Interviewer: The target is a RelE/ParE family toxin of a type II toxin-antitoxin system, from the Patescibacteria group.

Target sequence: MVYKFVLTKQAATDLRSLEKETVKRILKKLIWFEKQSEPLHYAKRLREPAAGDVRFRIGDYRAIALINHKQKRIEIVQIGHRREIYL

Starting nanobody, numbered sequentially along the chain: QVQLVESGGGLVQTGGSLRLSCAASGRTFSIGGMGWFRQAPGKEREFVSSIVPSVGYTFYANSVKGRFTISRDNAKNTVYLQMNSLKAEDTAVYYCAAALSLGGSFDSPKDYDYWGQGTQVTVSS

Modelled complex:
């Protein structure tokens, strides 16, 4: 089973606010997660109430995602620095 | 559904330039990546370049870096491939591809969900 990663409009906006090399690292890591046999193995579940279902760690950054199990999609809803992102 | 239409192919001499266009239509707001692949006779389809349209980040195969430039016009849902300093080795059918996921910003054809019909580029010596 392969999960597909997608960026929401908000996550794309978050990336556009970051420096180019940081965006490159984040995108490459998200693509790396997508290509794993079990991408959710690399995610931490978030406790309710939260902005999403799971988070991925990318250095000092976090990607918050919703999981659509029926469609096999991991929807990245927010990306931010660990000190600035509210779970 | 997404439909892709390539244009701009043709015959050009070594050292010349061509600009390919790929217009996307349909449910284009959900496109996570767009790219160009090429296939020469008897060879497998190979990655050329890709872009993440929402953020503008680009990727290139080593064989085309410095000669080819991918760009986007999000208002027209169109991606361009500017090909300069063309070589005989660049002769191929060029395909536009789109993906509904981030995987489409990478170099594997299997990560792309939609494909155009292709446009022939021929570089004569």
């Amino acid at each position: 089973m392969v999960y597909k990663f997608v960026l929401t409009k908000q996550a794309a906006t978050d990336l556009r606010s970051l420096e180019k090399e940081t965006v490159k690292r984040i995108l490459k890591k998200l693509i790396w997660f997508e290509k794993q046999s079990e991408p959710l193995h690399y995610a931490k579940r978030l406790r309710e109430p939260a902005a999403g279902d799971v988070r991925f760690r990318i250095g000092d950054y976090r990607a918050i995602a919703l999981i659509n199990h029926k469609q096999k999609r991991i929807e990245i809803v927010q990306i931010g620095h660990r000190r600035e992102i509210y779970l | 559904q997404v439909q892709l239409v390539e244009s701009g192919g043709g015959l050009v001499q070594t050292g010349g330039s061509l600009r390919l266009s790929c217009a996307a239509s349909g449910r284009t707001f959900s496109i996570g990546g767009m790219g160009w692949f090429r296939q020469a006779p008897g060879k497998e389809r190979e990655f050329v370049s890709s872009i993440v349209p929402s953020v503008g980040y680009t990727f290139y195969a080593n064989s085309v870096k410095g000669r080819f430039t991918i760009s986007r016009d999000n208002a027209k849902n169109t991606v361009y491939l500017q090909m300069n300093s063309l070589k005989a080795e660049d002769t191929a059918v060029y395909y536009c591809a789109a993906a509904l996921s981030l995987g489409g910003s990478f170099d594997s054809p299997k990560d792309y969900d939609y494909w155009g019909q292709g446009t022939q580029v021929t570089v004569s010596s």

Designer: All structures and binding effects here are computed predictions, not measurements.

Interviewer: Can a variant with L100P and S101M in CDR3 out-bind the starting design?

Designer: No, it is predicted to fall far short, with no reliable binding pose. The binder's Leu100 only grazes the target, but Ser101 rests against target Lys4 and hydrogen-bonds to Glu34. Methionine lacks that hydroxyl and proline constrains the backbone, so either could be responsible.

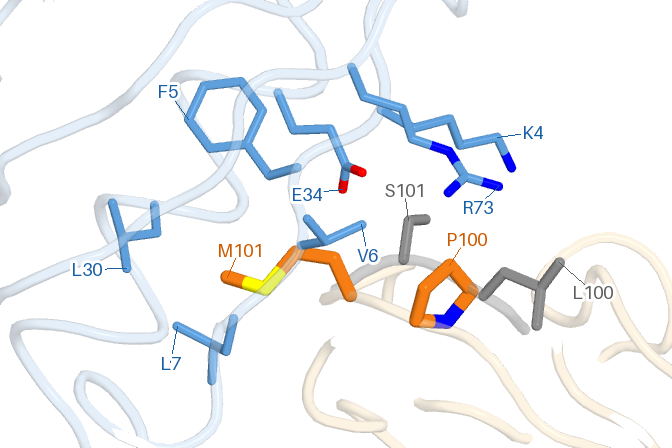
L100P and S101M near target Lys4, Val6 and Glu34, with old side chains gray, new ones orange and target residues blue. Only one of the repeated predictions is pictured each time, with dashes for its possible hydrogen bonds; only those that persist from model to model count as bonds in the text.

Interviewer: What happens to affinity with S101N and L102Y?

Designer: Predicted affinity falls sharply, and no convincing pose emerges. The binder's Leu102 pairs its backbone with target Phe5, in a strand, while its side chain nestles against Phe5, Leu7 and Leu30. Tyrosine may fit this hydrophobic patch poorly, though Asn101 could also disturb the bond to Glu34.

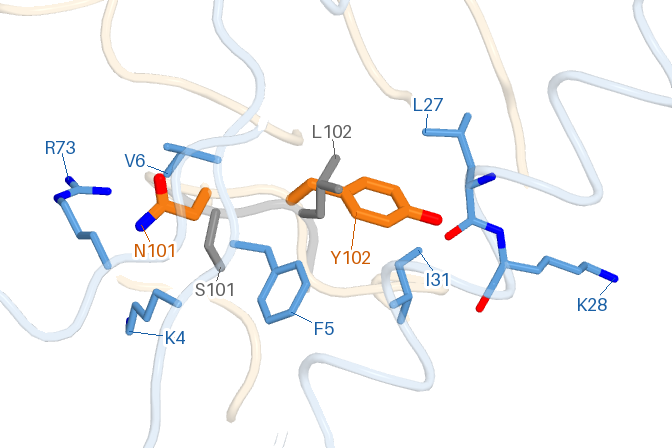
S101N and L102Y laid onto the earlier pose, near target Lys4, Phe5 and Leu27.

Interviewer: Do S101D, L102F and S105R together reduce affinity?

Designer: Yes, greatly, in the prediction, leaving no dependable pose. Aspartate would put a negative charge beside target Glu34, phenylalanine enlarges the hydrophobic anchor, and arginine replaces a serine that just brushes target Ile31. Their effects can't be separated.

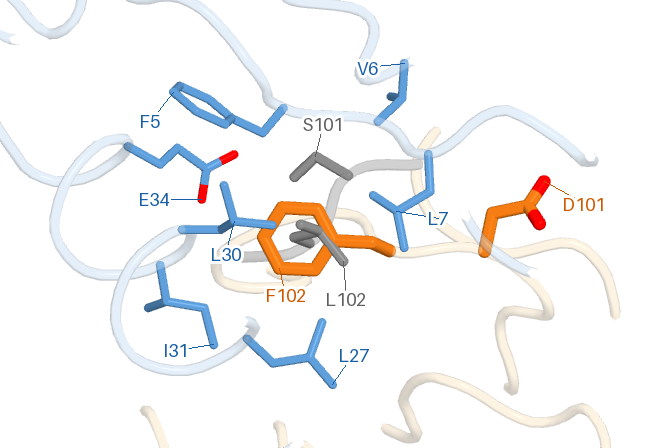
S101D and L102F near target Phe5, Leu7, Leu30 and Glu34.

Interviewer: Can the Y57Q and L100V variant out-bind the start?

Designer: Yes, by a large predicted margin, and it becomes the baseline. In CDR2, Gln57 keeps tyrosine's contacts with target Val23, Lys24 and Leu27 but leaves Lys20. Val100, like the leucine, makes only slight contact. The binder's Phe59 and Phe106 both gain contact with target Lys28, so the smaller side chains may let it settle better against that helix. Neither change can take the credit alone.

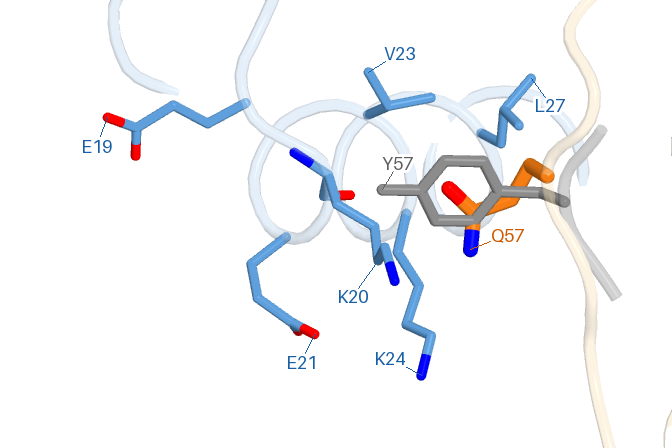
Y57Q beside target Lys20, Val23, Lys24 and Leu27.

Interviewer: What happens to affinity when G103K is introduced?

Designer: Predicted affinity holds about steady, so the baseline stays. Lys103 keeps glycine's backbone hydrogen bond to target Glu34 and lays its side chain along Glu34 and Lys35, while the binder's Val100 closes on target Lys4. The extra contact brings no clear benefit here.

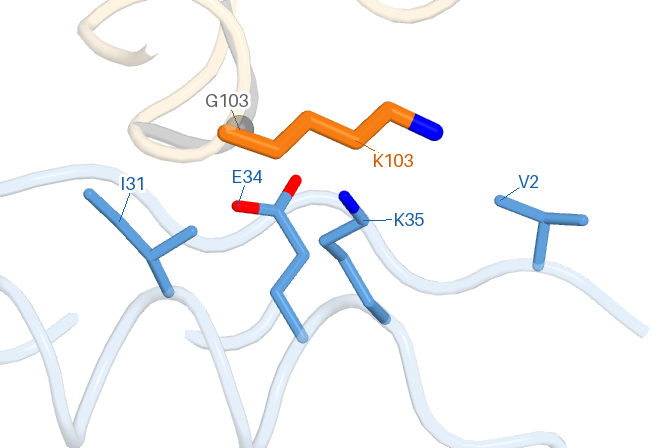
G103K beside target Glu34 and Lys35.

Interviewer: Do F59G and L102I reduce affinity?

Designer: Yes, the predicted loss is large, with no trustworthy pose. Glycine removes the ring that covers target Lys24, Leu27 and Lys28. Isoleucine is as hydrophobic as leucine but branches nearer the backbone, which may spoil the fit against target Phe5, Leu7 and Leu30. Either could matter.

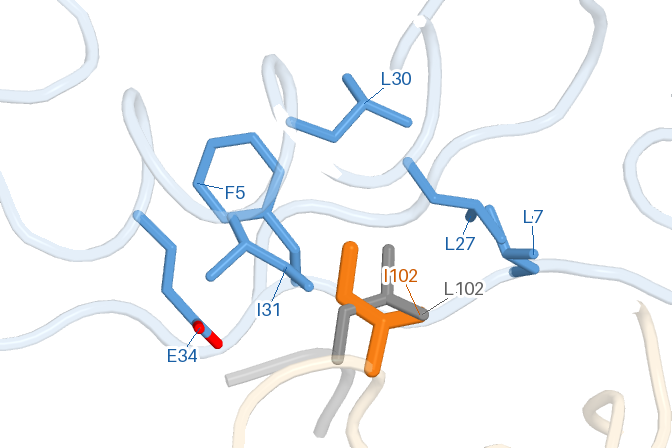
L102I among target Phe5, Leu7, Leu27 and Leu30.

Interviewer: Can V52P with S105I out-bind the baseline?

Designer: No, it is predicted to be far weaker and finds no reliable pose. The binder's Val52 only skims target Leu7 and Leu27, and Ser105 skims Ile31. Such light contacts explain little, although proline might distort CDR2.

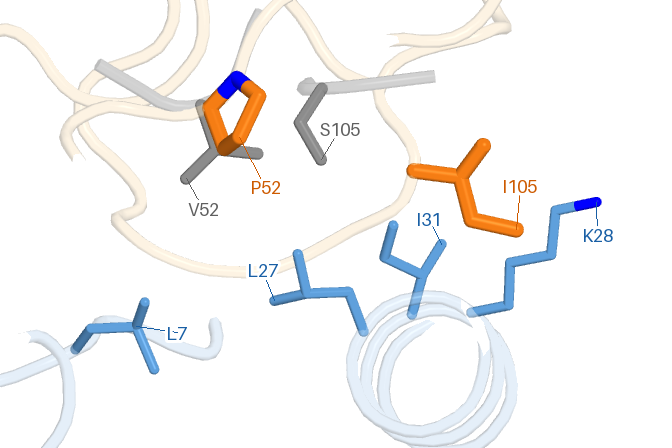
V52P and S105I laid onto the earlier pose, near target Leu7, Leu27 and Ile31.

Interviewer: What happens to affinity with D107T?

Designer: It drops steeply in the prediction, and the pose becomes uncertain. The binder's Asp107 makes only a glancing contact with target Lys35, too little to explain this. Its charge may complement that lysine, or it may help shape CDR3.

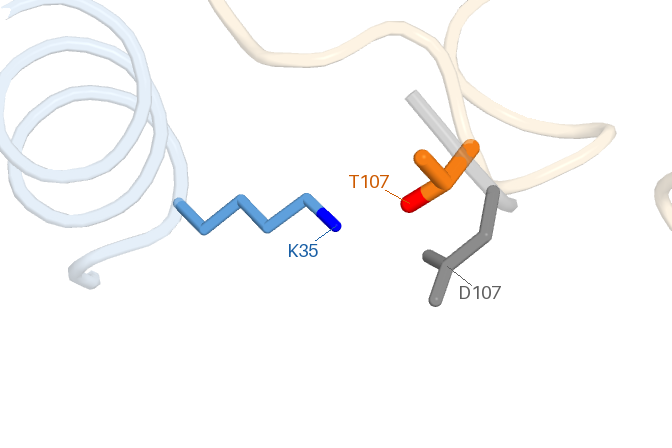
D107T laid onto the earlier pose, near target Lys35.

Interviewer: Do G32V and Q57Y reduce affinity?

Designer: Yes, heavily, according to a prediction that yields no settled pose. Gly32, in CDR1, has no lasting target contact, while Gln57 lies along target Val23, Lys24 and Leu27. The starting design does dock with Tyr57, which casts some suspicion on Val32, but neither change is isolated.

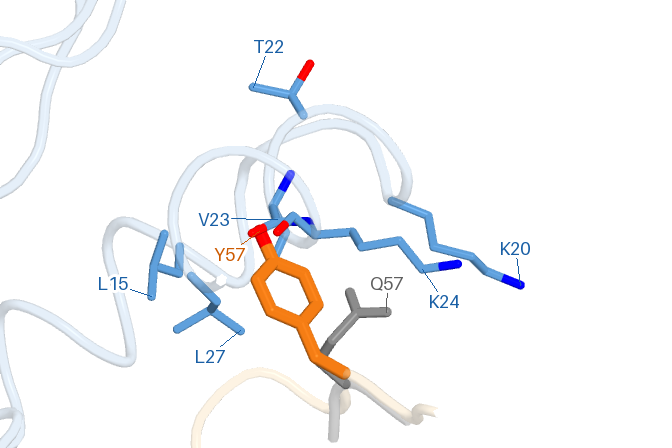
Q57Y laid onto the earlier pose, near target Val23, Lys24 and Leu27.

Interviewer: Can S101T with D107V out-bind the baseline?

Designer: No, it is predicted to fall far behind, without a credible pose. Threonine keeps a hydroxyl for target Glu34, though its methyl may crowd the site. But this variant also gives up the binder's Asp107, whose replacement is already costly alone, so it says little about threonine.

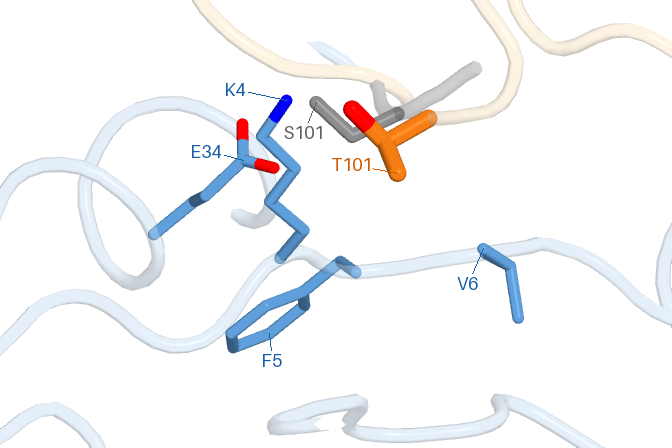
S101T near target Lys4, Phe5 and Glu34.

Interviewer: What happens to affinity with G32Q, G103K and K110E?

Designer: Predicted affinity rises, making this the baseline. Unlike glycine, Gln32 reaches the target strand, touching Val6 and hydrogen-bonding to the backbone of Leu7. Lys103 again lies along target Glu34 and Lys35, while position 110 has no steady target contact before or after.

Elsewhere, the binder's Val100 meets target Lys4, Leu102 gains a backbone hydrogen bond to Glu34, and Ser108 bonds to Lys35, though Asp113 loses its salt bridge to Lys4. Since G103K alone ties, the gain probably needs at least one of the other changes.

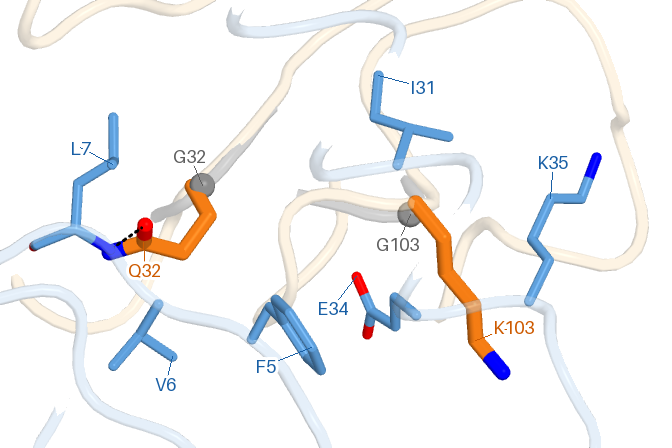
G32Q and G103K with target Val6, Leu7, Glu34 and Lys35.

Interviewer: Does P109A reduce affinity?

Designer: Yes, the predicted reduction is large. Neither residue holds a contact with the target, yet the binder's Ser108 loses its bond to target Lys35, and its Gln57 slips off Val23. Proline's rigidity plausibly keeps CDR3 in shape.

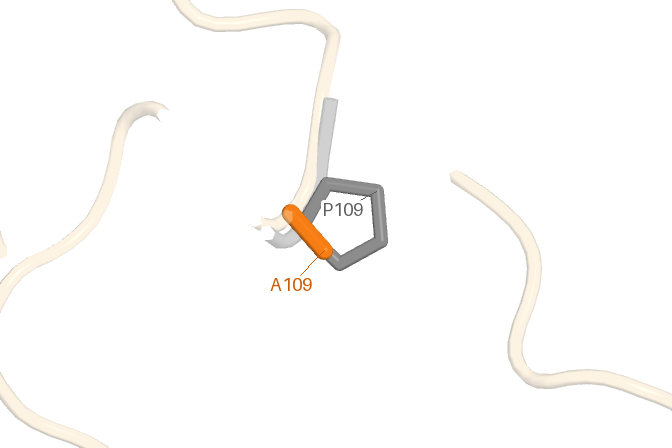
P109A with the old binder laid onto the new pose, and no target residue close enough to draw.

Interviewer: Can S101P with S108Y out-bind the baseline?

Designer: No, it is predicted to be much weaker, with no dependable pose. Both binder serines make hydrogen bonds, Ser101 to target Glu34 and Ser108 to Lys35. Proline has no hydroxyl and tyrosine holds its own much farther out, so both bonds may be lost.

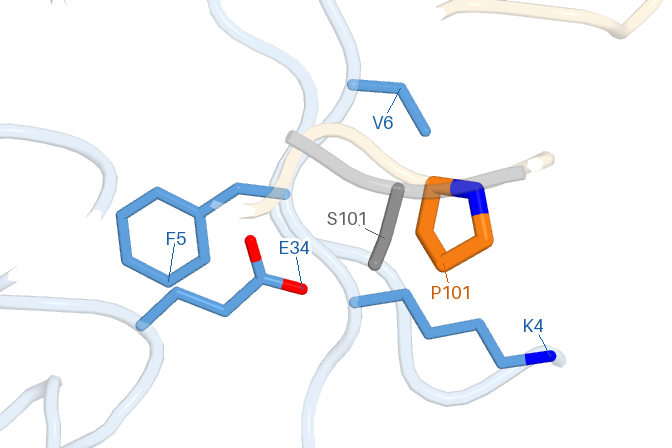
S101P laid onto the earlier pose, near target Lys4 and Glu34.

Interviewer: What happens to affinity with K103G?

Designer: Predicted affinity falls a long way, and the pose shifts. Lysine's contacts with target Glu34 and Lys35 give way to a faint touch on Ile31. The binder's Gln32 leaves the target strand and its Ser54 loses a backbone bond to Arg16, while its Phe29 moves against Val6, Thr8 and Arg73. Lysine is neutral in the earlier background, so its value seems to depend on the changes that accompany it.

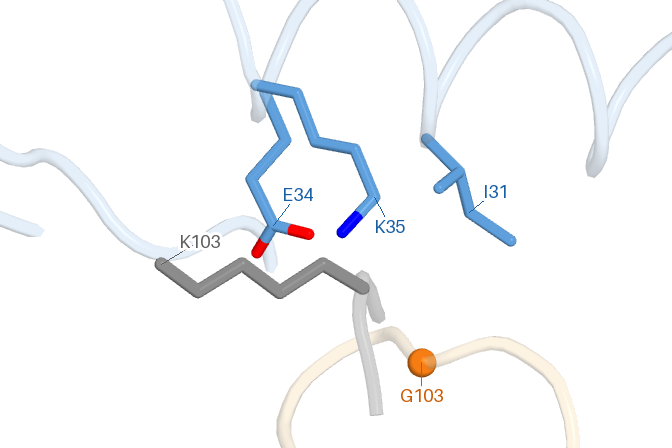
K103G near target Ile31, Glu34 and Lys35.

Interviewer: Does S101Y reduce affinity?

Designer: Yes, it is predicted to reduce it greatly. Tyrosine touches target Lys4 and Val6 but loses serine's bond to Glu34. The binder's Leu102 and Lys103 lose their backbone bonds to Glu34 too, and Val100 leaves Lys4. A small side chain here apparently lets the loop gather around that glutamate.

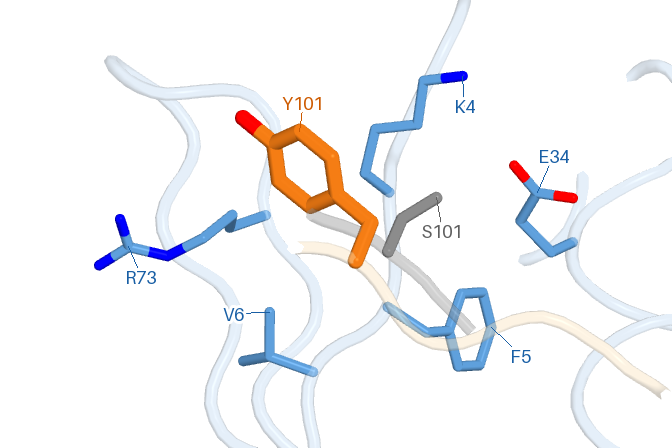
S101Y near target Lys4, Val6 and Glu34.

Interviewer: Can the F106L variant out-bind the baseline?

Designer: Yes, it is predicted to bind better and becomes the baseline. Phenylalanine leans on target Lys28, whereas leucine sits against Ile31 in the same helix. The smaller aliphatic side chain probably finds a better hydrophobic partner there.

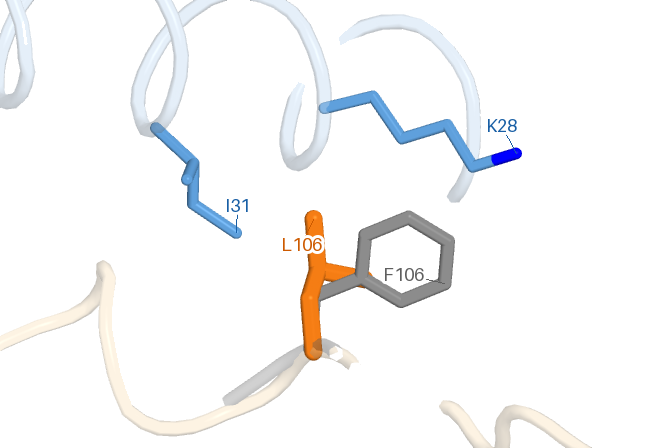
F106L beside target Lys28 and Ile31.

Interviewer: What happens to affinity with S54Y and L102F?

Designer: Predicted affinity falls sharply, and the binder docks differently. Tyr54 meets target Leu27, without serine's backbone bond to Arg16. Phe102 spreads across the hydrophobic patch but lacks leucine's backbone bonds to target Phe5 and Glu34. Broader contact apparently can't make up for the lost alignment, whichever change causes it.

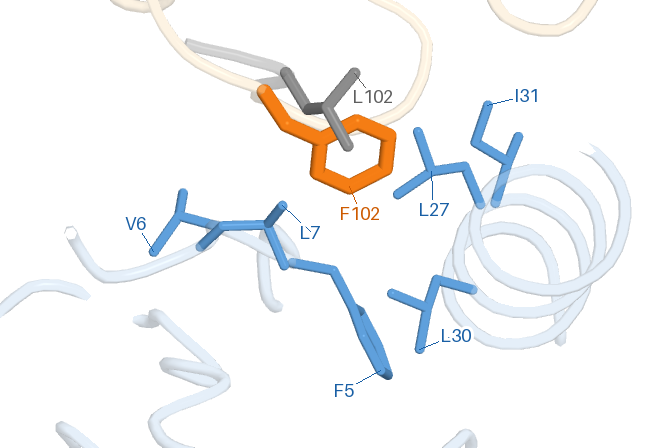
L102F with the old binder laid onto the new pose, near target Phe5, Leu7, Leu30 and Ile31.

Interviewer: Which design is best overall?

Designer: The one carrying G32Q, Y57Q, L100V, G103K, F106L and K110E. It is predicted to bind far better than the start, with a confidently modelled interface.

Final sequence: QVQLVESGGGLVQTGGSLRLSCAASGRTFSIQGMGWFRQAPGKEREFVSSIVPSVGQTFYANSVKGRFTISRDNAKNTVYLQMNSLKAEDTAVYYCAAAVSLKGSLDSPEDYDYWGQGTQVTVSS

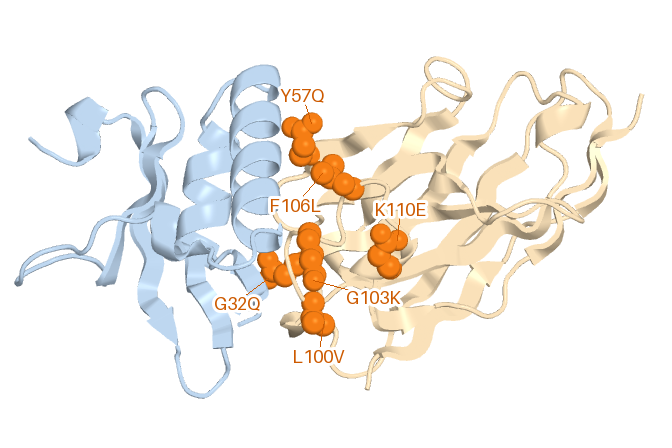
The whole final complex, with the target pale blue, the binder pale orange and side chains that differ from the start as orange spheres.

Interviewer: What does this target want from a binder?

Designer: The predictions favor a CDR3 that pairs with the target strand at Phe5 and surrounds Glu34 with hydrogen bonds. That means a small serine at binder position 101, leucine at 102 for the Phe5, Leu7 and Leu30 patch, and, in this background, lysine at 103. Leucine at 106 suits target Ile31, and the binder's Asp111 forms a salt bridge with Lys35.

Around that core, the favored design uses Gln32 to reach the strand, Ser54's backbone to bond with target Arg16, Val55 to cover Ala12 and Leu15, and Gln57 and Phe59 to line the helix around Lys24.

The predictions argue against bulk at binder position 101 and against replacing Asp107 or Pro109, however little they touch the target. Every variant that replaces Leu102 also fares badly, though always alongside other changes.